# Shaping a minibinder against an archaeal nascent polypeptide-associated complex protein

Our target was an archaeal nascent polypeptide-associated complex protein, or possibly one domain of it.

Target sequence: MFPGLGGMNPAQMKGMMKQLGIKSDELDAQKVTIELSNGKTIIFNNPQVTVVEMKNAKSYTISGEAIESEGHEGVSAEDIELVKAQTECSDEDARAALEESNGDIAEAIASLKKEE

The site combined a methionine-rich helix, nearby loops, and strands bearing both nonpolar and polar side chains. Facing it was a 65-residue minibinder that made contact mainly through its own strands.

Starting binder: SNLYLMTYYDEKLELLILVIYDEEKDKFEIRVFKMKEEEKEKVAERYAEELRKKYGKDVAIYDLD

This is the structural model for those sequences.
Amino acid sequence: MFPGLGGMNPAQMKGMMKQLGIKSDELDAQKVTIELSNGKTIIFNNPQVTVVEMKNAKSYTISGEAIESEGHEGVSAEDIELVKAQTECSDEDARAALEESNGDIAEAIASLKKEE
Amino acid sequence: SNLYLMTYYDEKLELLILVIYDEEKDKFEIRVFKMKEEEKEKVAERYAEELRKKYGKDVAIYDLD
Repeated sequence: MFPGLGGMNPAQMKGMMKQLGIKSDELDAQKVTIELSNGKTIIFNNPQVTVVEMKNAKSYTISGEAIESEGHEGVSAEDIELVKAQTECSDEDARAALEESNGDIAEAIASLKKEE
Repeated sequence: SNLYLMTYYDEKLELLILVIYDEEKDKFEIRVFKMKEEEKEKVAERYAEELRKKYGKDVAIYDLD
């Protein structure tokens, strides 16, 4: 348990932070993928990844060009229902097919029928 | 209770490392920015001002370098 910081001078603060042991390093990453809760995906190819660690905290910083998937937001409920009507698949299957087809309903339907 | 902003600059990696301590939660957060050393003080002050606005609290900056 750290003492209350309101009563610490700068030298005491600096000493405490040295005890926490801040460490920095660079990770040699080929790919970073972030799968968002809304279904979108962010992909970094060959990013610069830096990790900073201290006793009770760790932080990863990703720098580079990001590629975003338009996933669920590019796919309307209306399009999902159209695909389901033609293929008798689930909402999830219809959405996945539309995402793979970049919103092309005909291509999504053809893809699902091929897998049947 | 106050927020404390502690700063550390890693010269090898050219990183400004900001450690935010929230006294009420007894927890630390880290923010990391890549920049040249001559920019570190300006960015740290800007970040402190953003914290003051966001939380409505005083923020003291402690340079750990």

Every structure and outcome here came from computation, and none was checked by experiment. Each variant was compared with the reference, the best design up to that point. I'll always identify target residues as such; all others belong to the binder.

## L13→Y and I30→L

Pairing L13→Y with I30→L brought a large predicted gain. In its loop, tyrosine kept leucine's contacts with target S24 and D25 and added target E26 and T50, perhaps because a broad ring with a hydroxyl suited that polar patch. On strand 3, L30 met the same residues as isoleucine: target V52, M54, A57, K58 and S59. Their contributions weren't separated, and both replacements entered the reference.

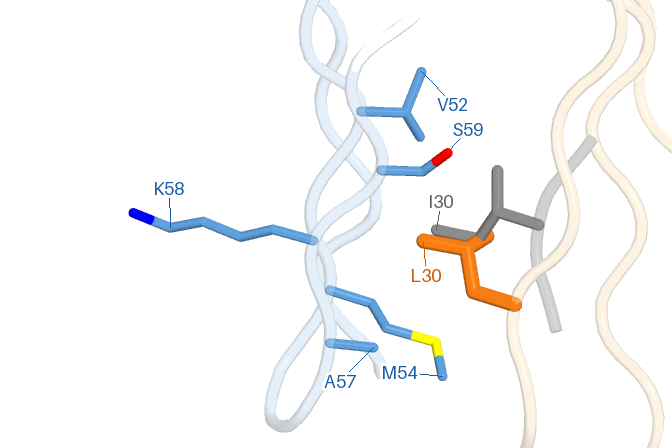
I30→L, with the old side chain gray, the new one orange, and target V52, M54, A57, K58 and S59 blue. In every panel, a dashed line is a polar contact in that particular model; a bond that most other predictions lack is treated as absent in the text.

## Y4→Q and L15→A

With Y4→Q and L15→A, predicted binding was much weaker. Position 4, on strand 1, let go of target M13, while position 15, on strand 2, lost target T61. The pose shifted too, plausibly because both replacements removed nonpolar surface. The reference stood.

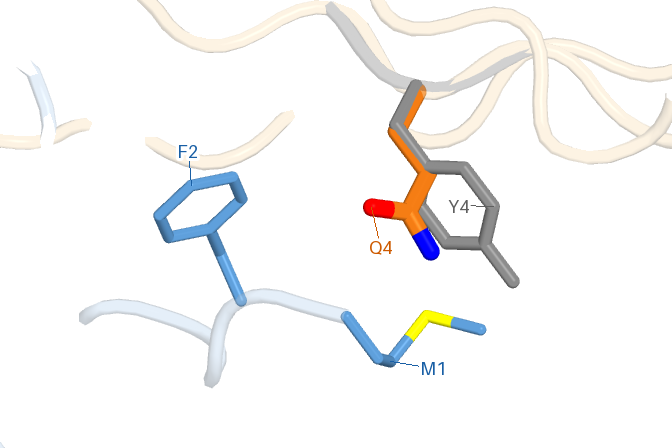
Y4→Q near target M1 and F2, with the old binder overlaid on the new pose.

## Y13→I and F28→M

Y13→I with F28→M produced a large predicted loss. Isoleucine retained target S24, D25 and E26 but missed target T50. On strand 3, methionine kept target L20 and traded target M16 for target F2 and M54. New contacts were no guarantee of a better fit, and neither replacement stayed.

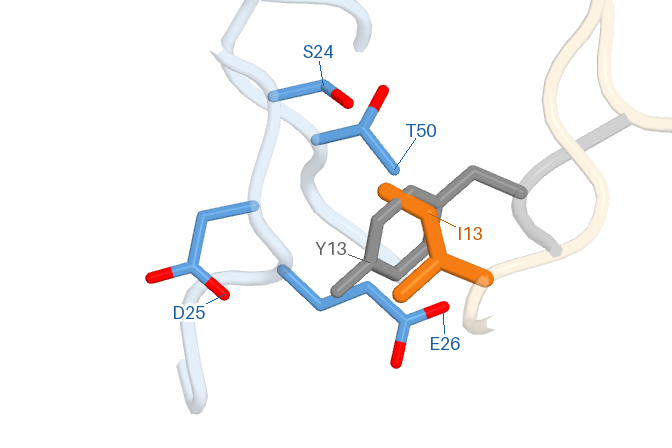
Y13→I beside target S24, D25, E26 and T50.

## E29→S and L64→I

E29→S and L64→I left predicted binding essentially unchanged. Either side chain at position 29 only grazed target M54. Near the binder's end, isoleucine preserved leucine's nonpolar character and its contacts with target K14 and M17, adding target M13. The reference was retained.

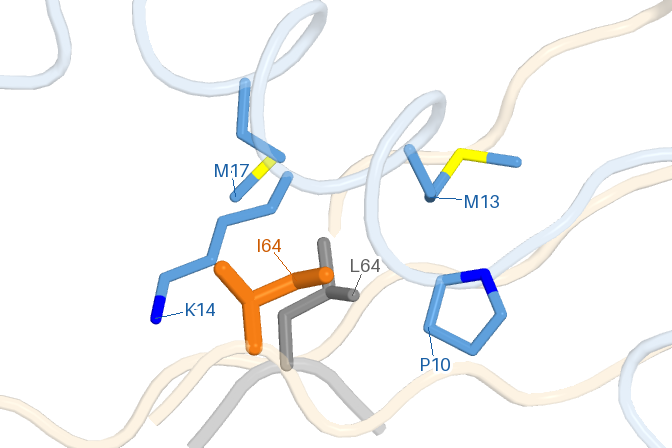
L64→I with target P10, M13, K14 and M17.

## F28→V and Y62→M

Predicted binding weakened with F28→V and Y62→M. The smaller valine rested against target M54 instead of target M16 and L20. On strand 4, methionine still met target M13 but, lacking tyrosine's hydroxyl, lost the hydrogen bond to the backbone of target M8. Both were dropped.

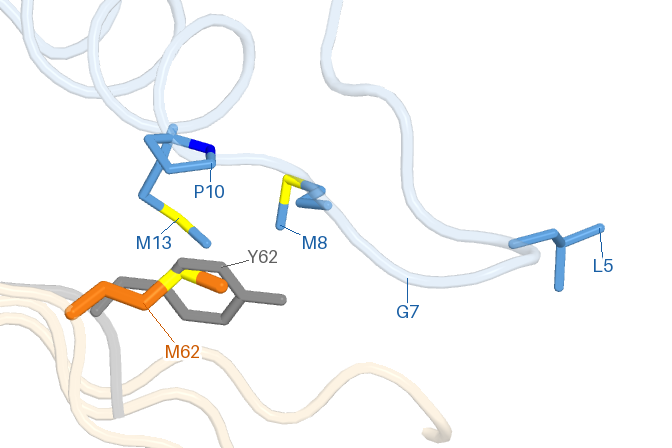
Y62→M among target L5, G7, M8, P10 and M13.

## Y13→F and L30→V

A large predicted loss followed Y13→F and L30→V, which were discarded. Phenylalanine kept all of tyrosine's partners, whereas valine held only target M54. That suggested valine was too short for its patch, although the missing hydroxyl at position 13 could also have mattered.

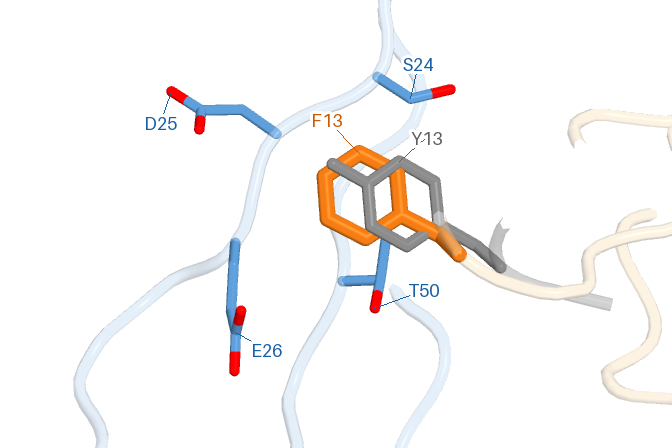
Y13→F against target S24, D25, E26 and T50.

## Y4→K and F28→S

The variant carrying Y4→K and F28→S had weaker predicted binding. Lysine lost target M13, and serine gave up target M16 and L20, merely brushing target M54. Exchanging rings for polar groups probably left the nonpolar helix face less covered. The reference held.

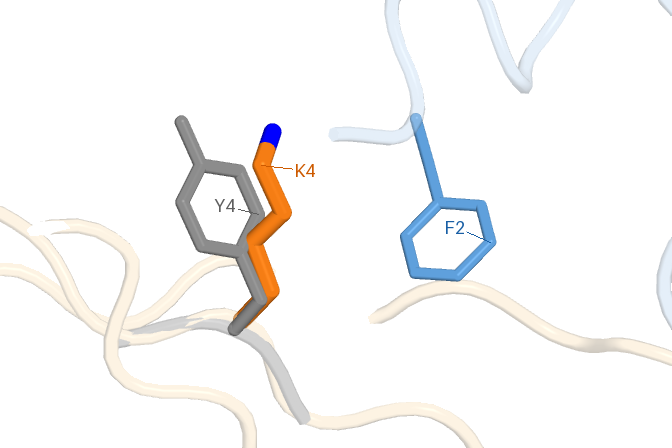
Y4→K near target F2, with the old binder superimposed on the new pose.

## Y4→K and L15→G

Combining Y4→K with L15→G gave a large predicted loss. The original residues had touched target M13 and T61, respectively, but this variant couldn't be placed reliably and was set aside. Glycine removes the side chain and tends to destabilize strands, which may have contributed.

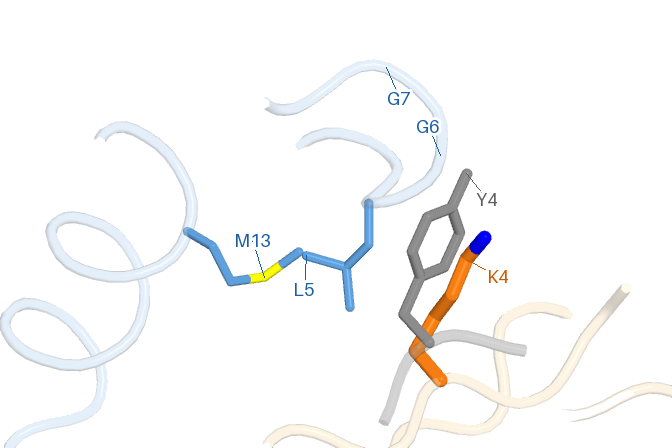
Y4→K with target L5, G6, G7 and M13.

## Y8→Q and L64→S

With Y8→Q and L64→S, predicted binding was stronger. On strand 1, tyrosine had only skimmed target M17, and glutamine skimmed target M17 and I22. Serine kept target M17 but released target K14, while V19 picked up target L20. Polar residues may have suited these peripheral positions, though the contacts offered no clear explanation. This became the reference.

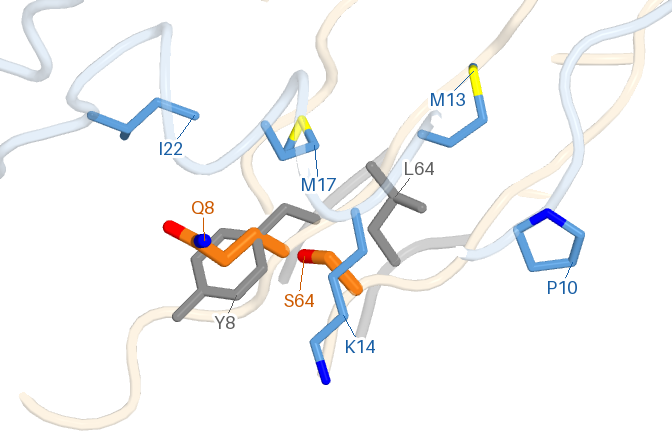
L64→S and Y8→Q with target P10, M13, K14, M17 and I22.

## I17→N and L30→H

I17→N and L30→H made predicted binding far weaker. On strand 2, asparagine kept target I22 but lost target V52. Histidine held target V52 and M54 but no longer reached target A57, K58 or S59. Burying polar groups against this nonpolar surface was probably costly, and neither was kept.

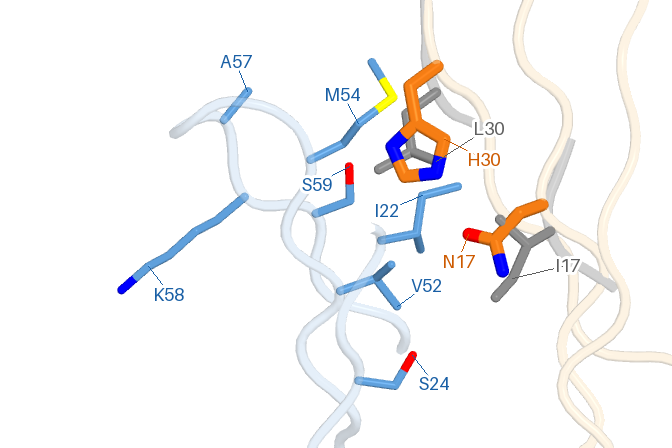
L30→H and I17→N with target I22, S24, V52, M54, A57, K58 and S59.

## Y13→R and V19→L

For Y13→R with V19→L, the predicted loss was large. Arginine lost tyrosine's contact with target E26, despite carrying the opposite charge to that glutamate. On strand 2, leucine kept target L20 and M54 but lost target M17, so extra size bought no extra reach. The reference remained.

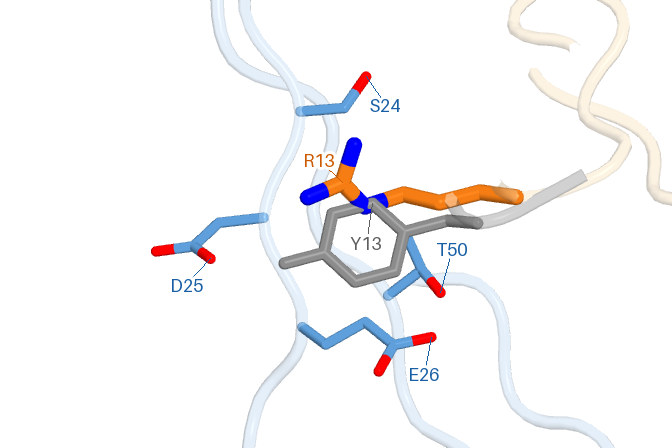
Y13→R beside target S24, D25, E26 and T50.

## F28→N and I61→M

F28→N and I61→M yielded a predicted gain. Asparagine kept target L20 and released target M16. On strand 4, methionine brushed target M13, where isoleucine had made no lasting contact. Y62 gained target K14 but lost its hydrogen bond to the backbone of target M8. These exchanges didn't readily explain the result, but a ring at position 28 proved dispensable. Both replacements were carried forward.

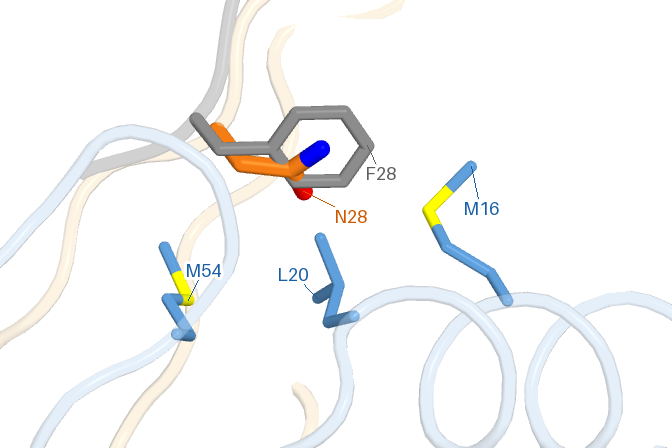
F28→N near target M16, L20 and M54.

## Y13→A and V32→K

Predicted binding became far weaker with Y13→A and V32→K, and no dependable pose emerged. Alanine removed the ring that had covered the polar patch. Lysine put a charge on strand 3 where valine had met target V52 and S59. Either could have been disruptive, and both were rejected.

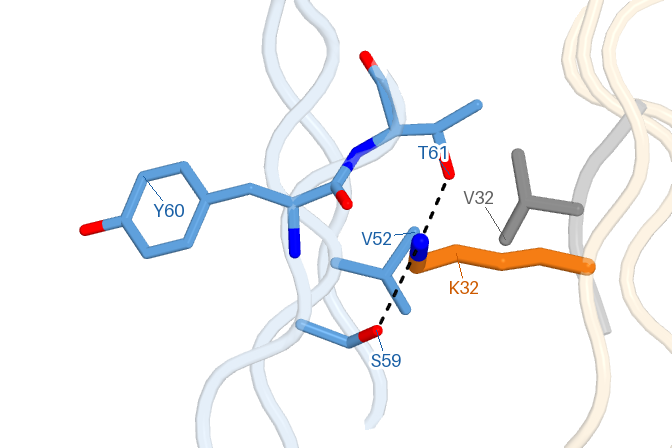
V32→K with target V52, S59, Y60 and T61.

## V19→E and L30→M

V19→E plus L30→M led to a large predicted loss, leaving the pose uncertain and the reference unchanged. Valine had nestled against target M17, L20 and M54, a likely poor home for a carboxylate. Methionine may also have fitted less snugly than leucine against the target's strands.

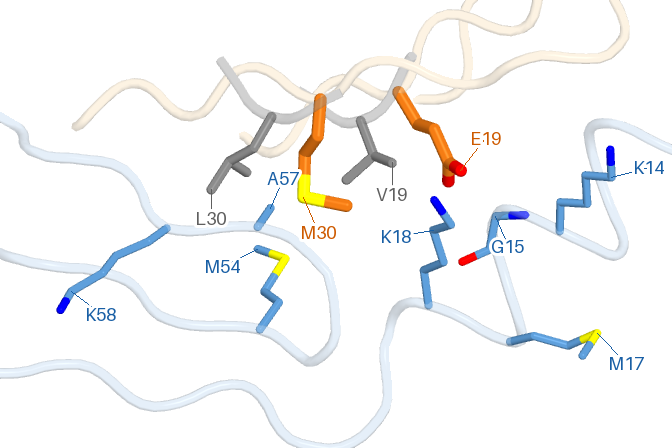
L30→M and V19→E with target K14, G15, M17, K18, M54, A57 and K58.

## Y4→L and L30→F

After Y4→L and L30→F, predicted binding was much weaker. In this reference, Y4 hydrogen-bonded to the backbone of target G6 and M8 and lay against target M8 and M13. Leucine, having no hydroxyl, lost those bonds and touched only target L5. F30 kept L30's partners, though its bulk may have altered the fit. Neither was adopted.

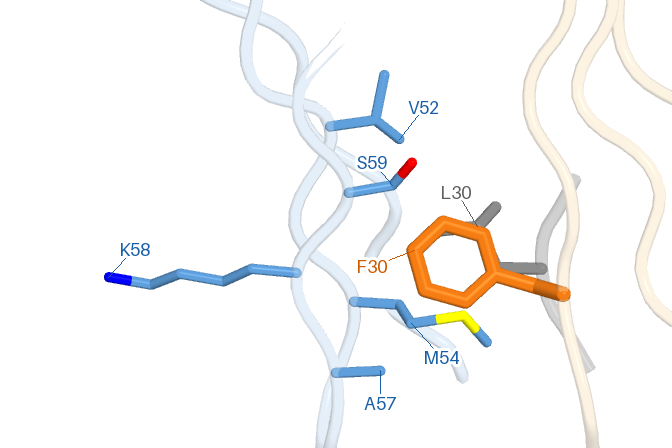
L30→F against target V52, M54, A57, K58 and S59.

## L15→I and L30→F

L15→I with L30→F registered a large predicted loss and was dropped. Isoleucine settled against target T50, which leucine had only grazed. Phenylalanine again kept position 30's partners, but V19 lost target M54, N28 lost target L20, and V32 lost target S59. The ring may have held its neighbors off the surface.

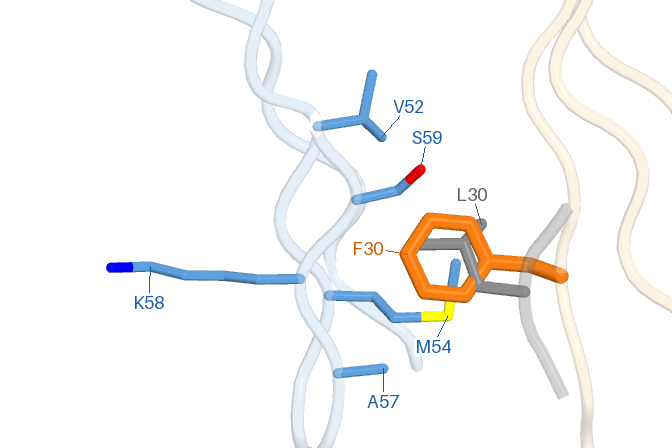
L30→F amid target V52, M54, A57, K58 and S59.

## Y13→L and S64→L

Restoring two starting residues, Y13→L and S64→L, left predicted binding far weaker. L13 lost target E26 and T50, while L64 engaged target M13, K14 and M17, where serine had by now only brushed target M17. The added helix contact apparently couldn't compensate for losses elsewhere, so the reference stood.

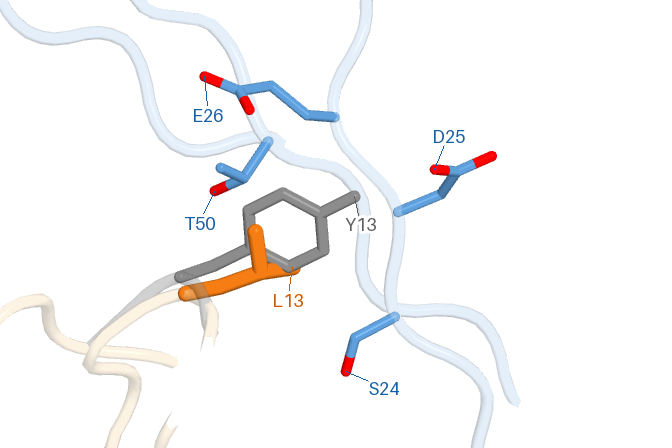
Y13→L beside target S24, D25, E26 and T50.

## E29→R and M61→A

E29→R and M61→A resulted in a predicted loss and weren't retained. Arginine, like glutamate, scarcely reached target M54, and alanine lost methionine's light touch on target M13. Such small contact changes explained little; the charge reversal or alanine's lower preference for strands might have mattered.

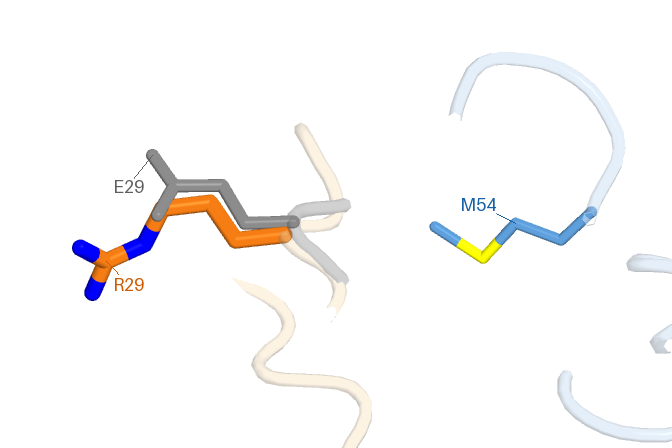
E29→R near target M54.

## D10→E and V19→K

With D10→E and V19→K came a large predicted loss, and the binder had no reliable placement. On strand 1, aspartate had hydrogen-bonded to target S24, a geometry the longer glutamate might not have matched. Lysine brought charge where valine had met target M17, L20 and M54. Neither replacement was kept.

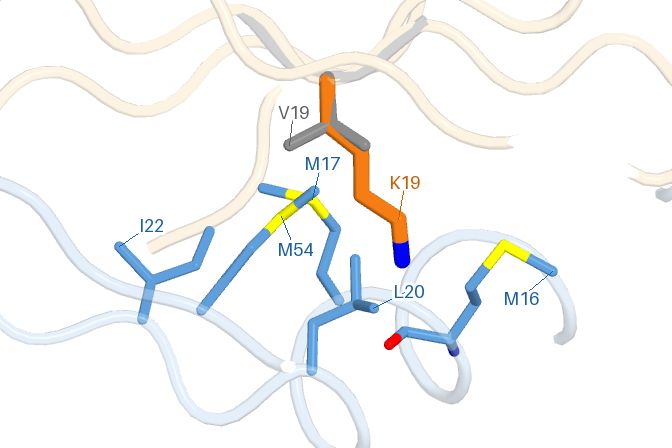
V19→K with target M16, M17, L20, I22 and M54, the variant overlaid on the earlier design's pose.

## The resulting design

The best design carried Y8→Q, L13→Y, F28→N, I30→L, I61→M and L64→S. Its interface was confidently modelled, and its predicted binding was far stronger than the starting binder's.

Final binder: SNLYLMTQYDEKYELLILVIYDEEKDKNELRVFKMKEEEKEKVAERYAEELRKKYGKDVAMYDSD

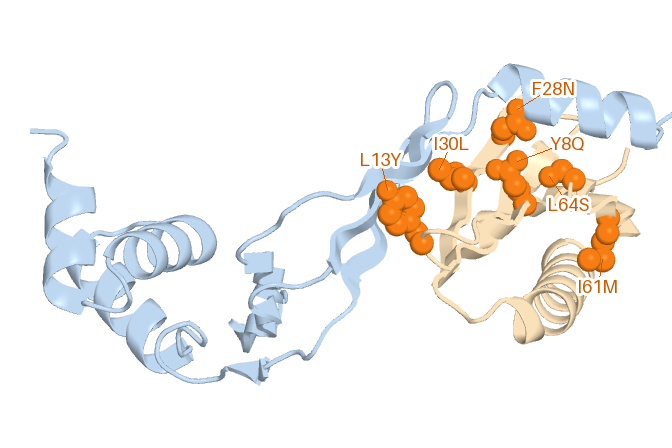
The whole final complex, with the target pale blue, the binder pale orange, and side chains that differ from the start as orange spheres.

## What this target asked of a binder

So what should we take away? Replacements always came in pairs, so each preference I draw is an inference.

The predictions favored a compact nonpolar center: I17 against target I22 and V52, V19 against target M17, L20 and M54, and L30 and V32 on the target's strands. Every variant placing a charged or polar residue there fared much worse. Shape seemed important too, since valine, methionine and phenylalanine at position 30 all accompanied large predicted losses.

Around that center, the predictions favored tyrosines. Y13 covered target S24, D25, E26 and T50, Y4 combined packing with hydrogen bonds to the target's backbone, and Y62 lay against the target's helix. M6 and Y21, never replaced, added contacts with target methionines, and D10 hydrogen-bonded to target S24.

At the margins, Q8, N28 and S64 were accommodated, so more nonpolar contact wasn't always better. What the predictions disfavored was putting charge in the center, resizing L30, cutting back L15, or giving up the tyrosines at positions 4, 13 and 62.